Interviewer: What is the starting design, and how does it sit on the target?

Designer: It is a 93-residue minibinder against a bacterial nucleotidyltransferase domain protein. All structures and binding changes here are computational predictions, not measurements.

Interviewer: The target sequence is: MPIAKDKKDYVNKIMDEIVGSMRRIFGDDLRQVILFGSYARGEEEVYSDMDVMVLVNLRDAELCKYNNVLAEVMTDISVKYGVLPAIIDKNYEQFYHWLPVLPFYRNVKNEGIEFYAS

The starting binder is: SPSEEEKAKAKKALLEEYDRRITLLIHKLIEVYRKAPEKMKPAIRQAIKDAASLLAAVKHGYISAELIKKVEETRKKREELRKKLEKYQKENN

This is the structural model for those sequences.
Amino acid sequence: MPIAKDKKDYVNKIMDEIVGSMRRIFGDDLRQVILFGSYARGEEEVYSDMDVMVLVNLRDAELCKYNNVLAEVMTDISVKYGVLPAIIDKNYEQFYHWLPVLPFYRNVKNEGIEFYAS
Amino acid sequence: SPSEEEKAKAKKALLEEYDRRITLLIHKLIEVYRKAPEKMKPAIRQAIKDAASLLAAVKHGYISAELIKKVEETRKKREELRKKLEKYQKENN
């Protein structure tokens, strides 16, 4: 489908830029970047968020200090592409520890599209 | 007691409501940004960043009276920016 292919290329371009930013911000702590939600399912609408899970080798207590720089990335993507990337950073080990019991984490894993793994 | 379960349900509902409100607010700010002249774009960008920070807090489970107040302040700022854009568009000579 030409429209579906063009949309997929557009989403991949945005996700590549997000991955680049996450690698710059988190360096060696970055473990995984996963697109999930309506964009991963191809069901997005005009006001849908682009849901992005960012899994890092940082404890939850350390994550709040990245809020400002992540807001800058979300803003840059928003004004450049007109799409809101809702970036959710989580500790990698905690995500996989709770994965068997938390429906939200299972949904991210089952429907998600992996754009980075280290 | 059921009151602890009721508190947890109320907090979850409030977080979901503000996630929706802030998400919509950001999308509306993006619409204003895309139509705005270059001289207006820095103020709109700052409003988007302020709202994005509030969204991040809600996504991490934070909700407070102070956050709710900041969401309302950002909503009012978006209305001010929208009105300025409308005035600019009417006076486009």

Which parts meet?

Designer: Binder helix 1 runs past the target's loop residues Tyr47, Asp49, Gly82 and Leu84. Helix 2 lies against the target helix carrying Asn68 through Val79. Each variant mutates the parent, meaning the best binder so far.

Interviewer: What happens with Tyr33→Arg in helix 1 and Arg45→Glu in helix 2?

Designer: Predicted affinity decreases sharply. In the parent, Tyr33 rests on target Val79, while Arg45 forms salt bridges with target Glu72 and Asp76. Glutamate would plausibly repel those acids, but the variant has no reliable placement to inspect.

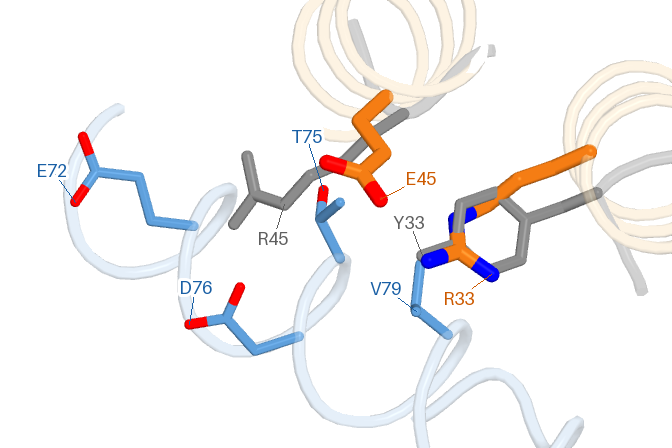
Arg45→Glu and Tyr33→Arg near target Glu72, Thr75, Asp76 and Val79, with old side chains gray, new ones orange and target residues blue. Each close-up shows one of several predicted models, with close polar atoms joined by dashes; the text goes by what most predictions agree on, which may be fewer bonds.

Interviewer: And Lys28→Ala with Ile30→Phe, both in helix 1?

Designer: They are computed to be strongly unfavorable. Phe30 keeps isoleucine's contacts with target Ser78 and Gly82 and adds Val79. However, Ala28 cannot hydrogen-bond to target Tyr47 as lysine does, and binder Leu24 and Glu31 also release that ring. The bulkier phenylalanine may displace the helix.

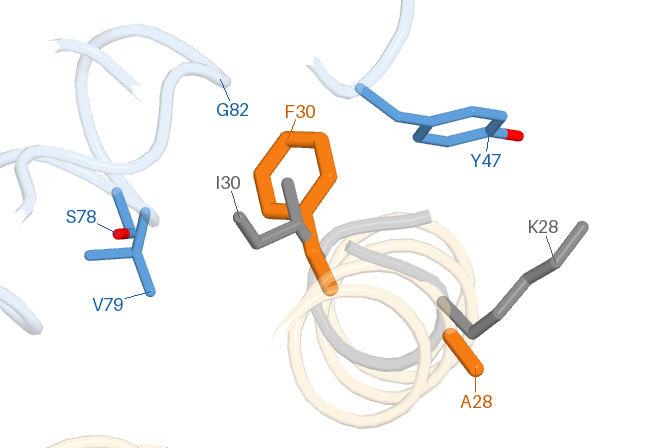
Ile30→Phe and Lys28→Ala with target Tyr47, Ser78, Val79 and Gly82.

Interviewer: In helix 2, what about Leu55→Glu and Lys59→Tyr?

Designer: There is a large decrease in predicted affinity. Leu55 only grazes target Met74 and Leu84, whereas Glu55 puts negative charge near target Asp49. Tyr59 rests against target Ala86 but removes a positive charge near target Asp49 and Asp51. Both mutations may suit this acidic patch poorly.

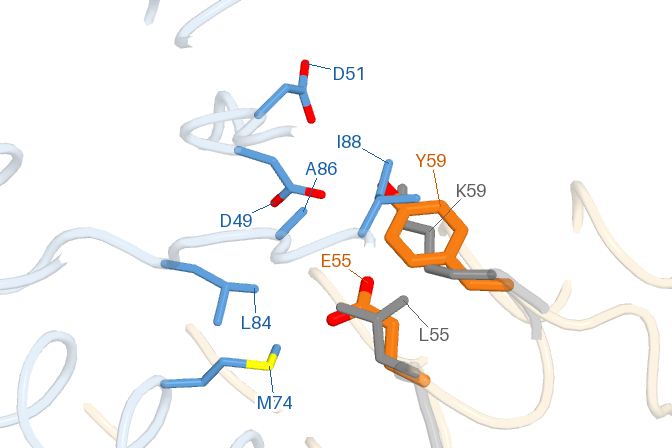
Lys59→Tyr and Leu55→Glu near target Asp49, Asp51 and Ala86.

Interviewer: How do Leu24→Val and Arg34→Asp fare in helix 1?

Designer: Predicted affinity is essentially unchanged, so the parent stays. Val24 loses leucine's contact with target Tyr47, and Asp34 loses arginine's faint touch on target Tyr81 and Gly82. Both contacts appear peripheral.

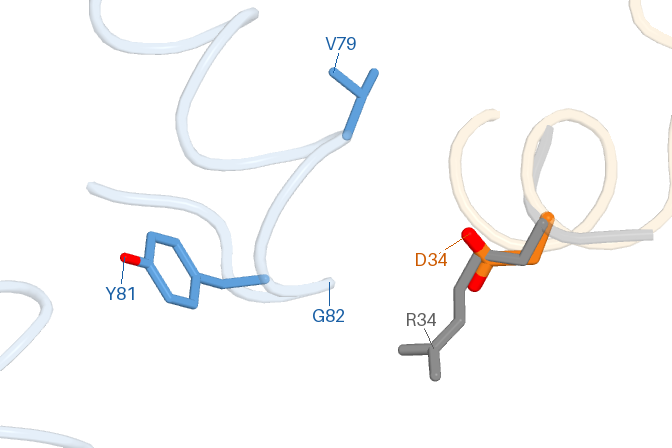
Arg34→Asp beside target Val79, Tyr81 and Gly82.

Interviewer: What of Lys49→Glu with Ser53→Thr, in helix 2?

Designer: This variant is computed to be very unfavorable. Lys49 hydrogen-bonds to target Asn68 and pairs with Glu72. Glu49 keeps the packing but sets acid against acid, and binder Arg45 loses its own bridge to Glu72. Thr53, like serine, hardly reaches the target, so charge reversal is the likelier cause.

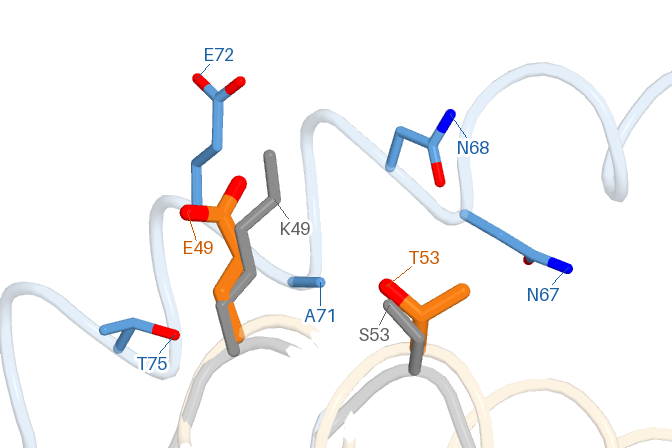
Lys49→Glu and Ser53→Thr facing target Asn68, Ala71 and Glu72.

Interviewer: Back in helix 1, what do Thr23→Tyr and His27→Met do?

Designer: They decrease predicted affinity. Tyr23 replaces threonine's hydrogen bond to target Asp49 with backbone bonds along Tyr47, Ser48 and Asp49. Yet Met27 loses histidine's bond to the Tyr47 backbone and its contact with target Leu84, while binder Leu24 and Lys28 leave Tyr47. The added bonds apparently do not compensate.

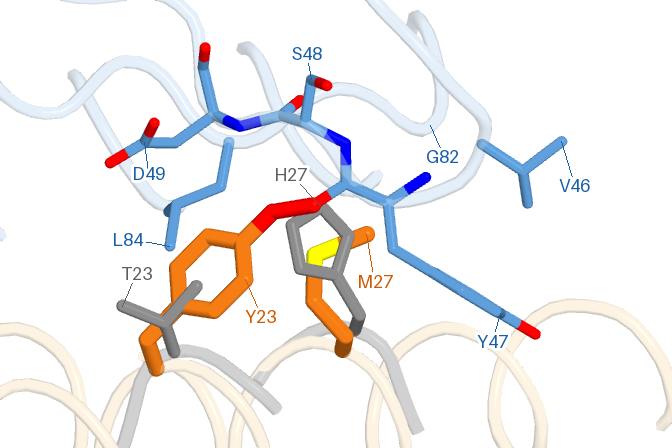
Thr23→Tyr and His27→Met along target Tyr47, Ser48, Asp49 and Leu84.

Interviewer: And Glu31→His in helix 1 with Arg45→Met?

Designer: Predicted affinity decreases steeply, and the binder's position becomes uncertain. The parent's Glu31 hydrogen-bonds to target Tyr47, which histidine may not reproduce. Uncharged methionine cannot replace arginine's salt bridges.

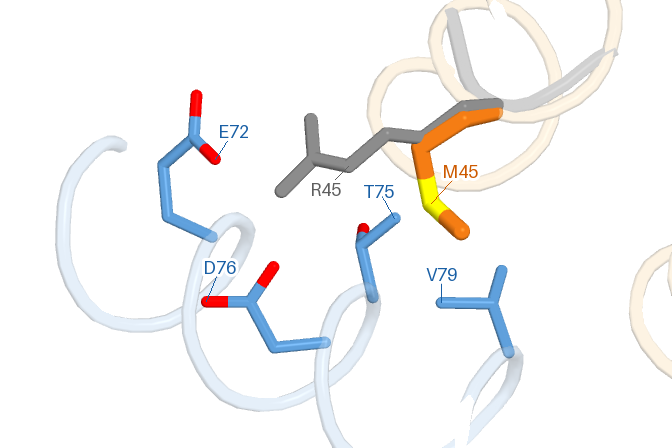
Arg45→Met near target Glu72 and Asp76, with the variant overlaid on the parent's pose.

Interviewer: Suppose Leu55→Glu is paired with Ala52→Tyr, also in helix 2?

Designer: Predicted affinity holds level, and the parent stands. Tyr52 extends alanine's packing on target Ala71 and Met74 to Thr75 and Ser78, hydrogen-bonding to the serine. Glu55 again approaches target Asp49, and helix 1 loses contacts with Tyr47. Gains may offset losses, or Glu55 may simply cost little.

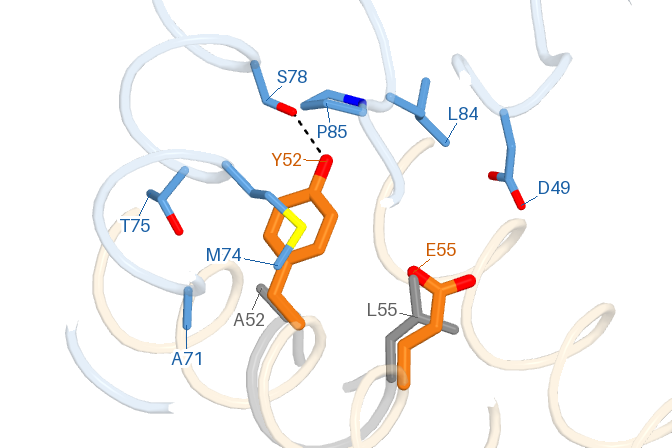
Ala52→Tyr and Leu55→Glu with target Asp49, Met74, Thr75 and Ser78.

Interviewer: What about Arg45→Leu and Ser53→Met?

Designer: The combination is computed to be unfavorable. Met53 settles on target Ala71, which serine only brushes, but Leu45 trades the salt bridges for contact with target Val79. Every Arg45 replacement so far fares worse, suggesting its charge matters, although none comes alone.

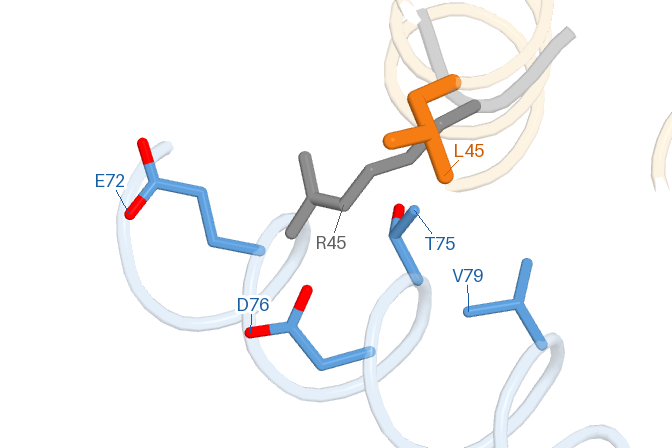
Arg45→Leu beside target Glu72, Asp76 and Val79.

Interviewer: How about His27→Asn in helix 1 with Ala51→Gly in helix 2?

Designer: Predicted affinity increases, making this the new parent. The smaller, polar Asn27 keeps histidine's packing and backbone hydrogen bond at target Tyr47. It leaves target Leu84, which binder Leu55 now contacts, and Lys28 loses its Tyr47 bond. Binder position 51 makes no lasting contact either way. These contacts do not clearly explain the gain.

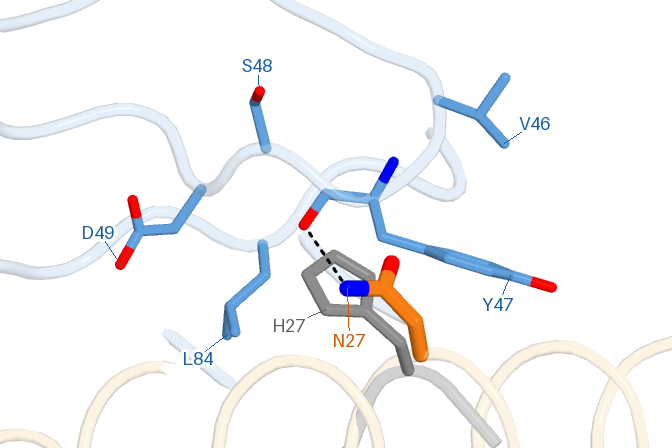
His27→Asn near target Tyr47, Asp49 and Leu84.

Interviewer: On that parent, what do Tyr33→Trp and Arg34→Gln do?

Designer: They make no appreciable difference to predicted affinity and are not kept. Tryptophan covers target Val79 as tyrosine does, so either aromatic seems suitable. Gln34, like arginine, only skims target Gly82.

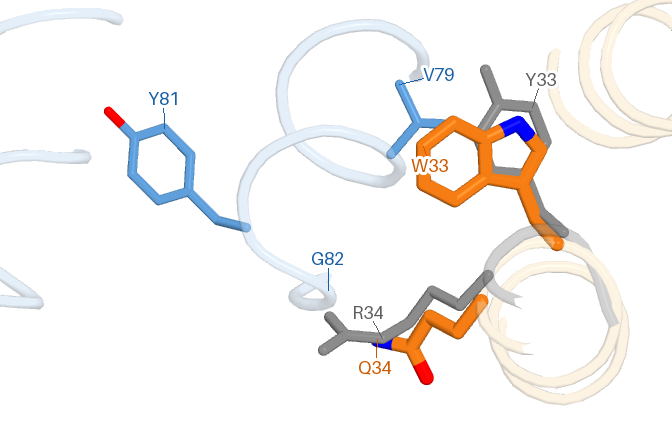
Tyr33→Trp and Arg34→Gln by target Val79, Tyr81 and Gly82.

Interviewer: And Asn27→Leu with Ile48→Tyr in helix 2?

Designer: Predicted affinity decreases greatly, with no dependable binding arrangement. Leucine's side chain cannot hydrogen-bond to the target's Tyr47 backbone. Ile48 lies against target Thr75, where tyrosine may be too large. Either could be responsible.

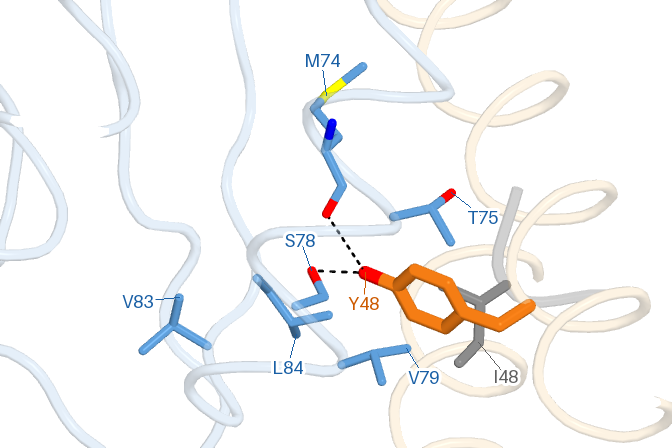
Ile48→Tyr near target Met74, Thr75 and Ser78.

Interviewer: Further along helix 2, what about Ser53→Leu and Ala56→Ile?

Designer: These are computed to be favorable, and the variant becomes the parent. Serine and alanine make little or no contact. Leu53 now packs against target Asn67 and Ala71, while Ile56 reaches both, plus Leu70 and Met74. Burying this largely nonpolar surface probably outweighs the losses: binder Leu55 leaves target Leu84, and Lys59 gives up salt bridges to target Asp49 and Asp51.

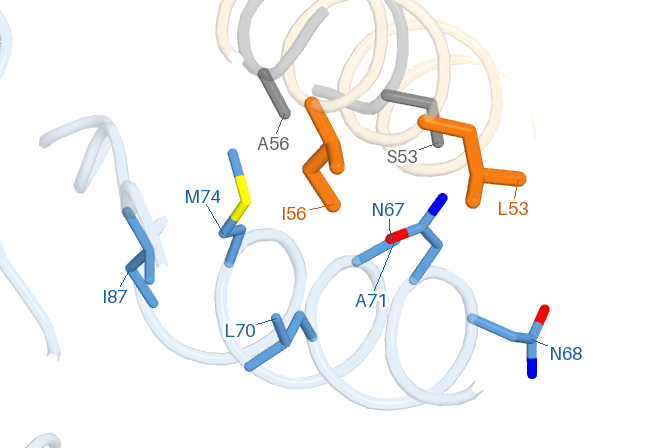
Ala56→Ile and Ser53→Leu against target Asn67, Leu70, Ala71 and Met74.

Interviewer: What follows from Glu31→Arg and Lys49→Arg?

Designer: Predicted affinity stays about the same, as does the choice of parent. Arg31 leans on target Tyr47, as Glu31 does in this parent. Arg49 loses lysine's contacts with target Asn68 and Ala71 but preserves the Glu72 salt bridge, suggesting that positive charge is the main requirement.

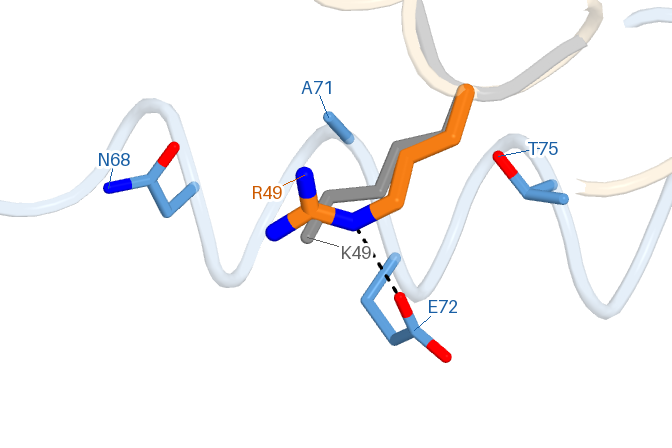
Lys49→Arg facing target Asn68, Ala71, Glu72 and Thr75.

Interviewer: And Thr23→Val in helix 1 with Pro42→Glu in helix 2?

Designer: The pair is computed to be neutral and is not carried forward. Thr23 now only packs against target Asp49, which similarly shaped valine also does while reaching Leu84. Binder Glu31 leaves Tyr47, and position 42 stays clear of the target.

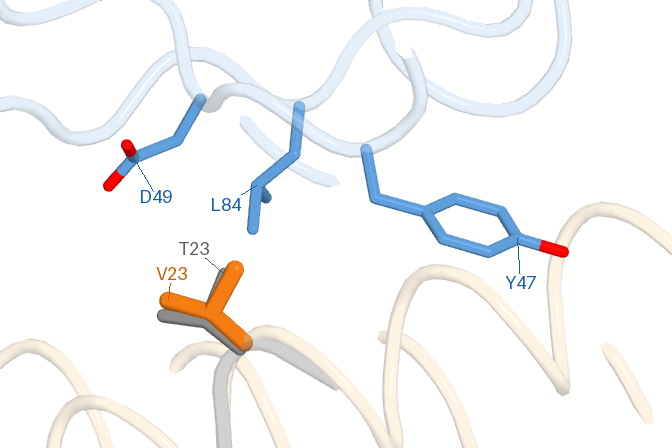
Thr23→Val near target Tyr47, Asp49 and Leu84.

Interviewer: What about Glu31→Asp and Tyr33→Lys?

Designer: A large decrease in predicted affinity results. Asp31 hydrogen-bonds to target Tyr47 and Lys33 still touches Val79, though binder Lys49 slips off target Ala71. The contacts explain little, but a flexible, charged lysine may cover valine less well than a ring.

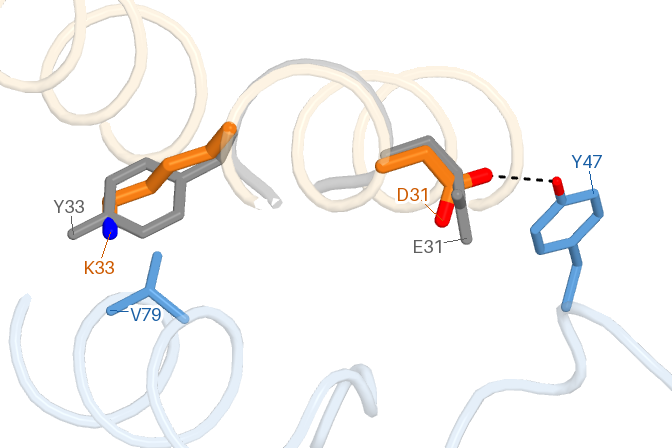
Glu31→Asp and Tyr33→Lys with target Tyr47 and Val79.

Interviewer: Which design is best overall?

Designer: The one carrying His27→Asn, Ala51→Gly, Ser53→Leu and Ala56→Ile. Its predicted affinity is far above the starting design's, and its interface is modelled with confidence.

Its sequence is: SPSEEEKAKAKKALLEEYDRRITLLINKLIEVYRKAPEKMKPAIRQAIKDGALLLIAVKHGYISAELIKKVEETRKKREELRKKLEKYQKENN

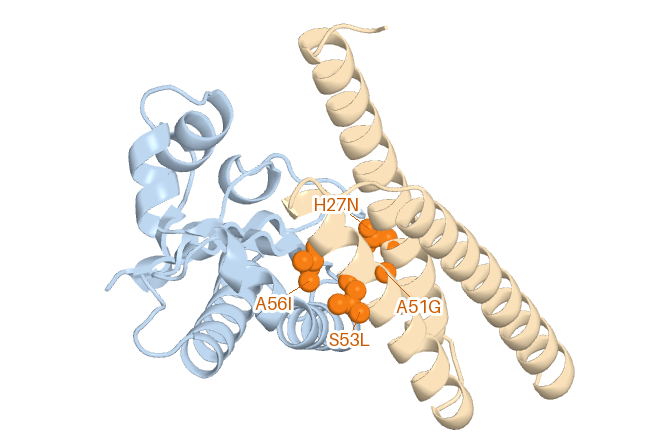
The final complex, with the target pale blue, the binder pale orange and side chains differing from the start as orange spheres.

Interviewer: What does this target want from a binder?

Designer: The mutations come in pairs, so single-position preferences are inferences. In helix 2, the predictions favor Arg45 and lysine or arginine at 49, facing target Glu72 and Asp76. They also favor branched hydrophobic side chains at 53 and 56, covering target Asn67, Leu70, Ala71 and Met74. In helix 1, they favor a compact hydrogen-bonding residue at 27 for the target's Tyr47 backbone and an aromatic at 33 over Val79.

Binder positions 24, 34 and 42 appear tolerant. The predictions argue against removing positive charge at 45 or reversing it at 49, nonpolar residues at 27, positive charge at 33, and aromatic replacements for Ile30, Ile48 or Lys59.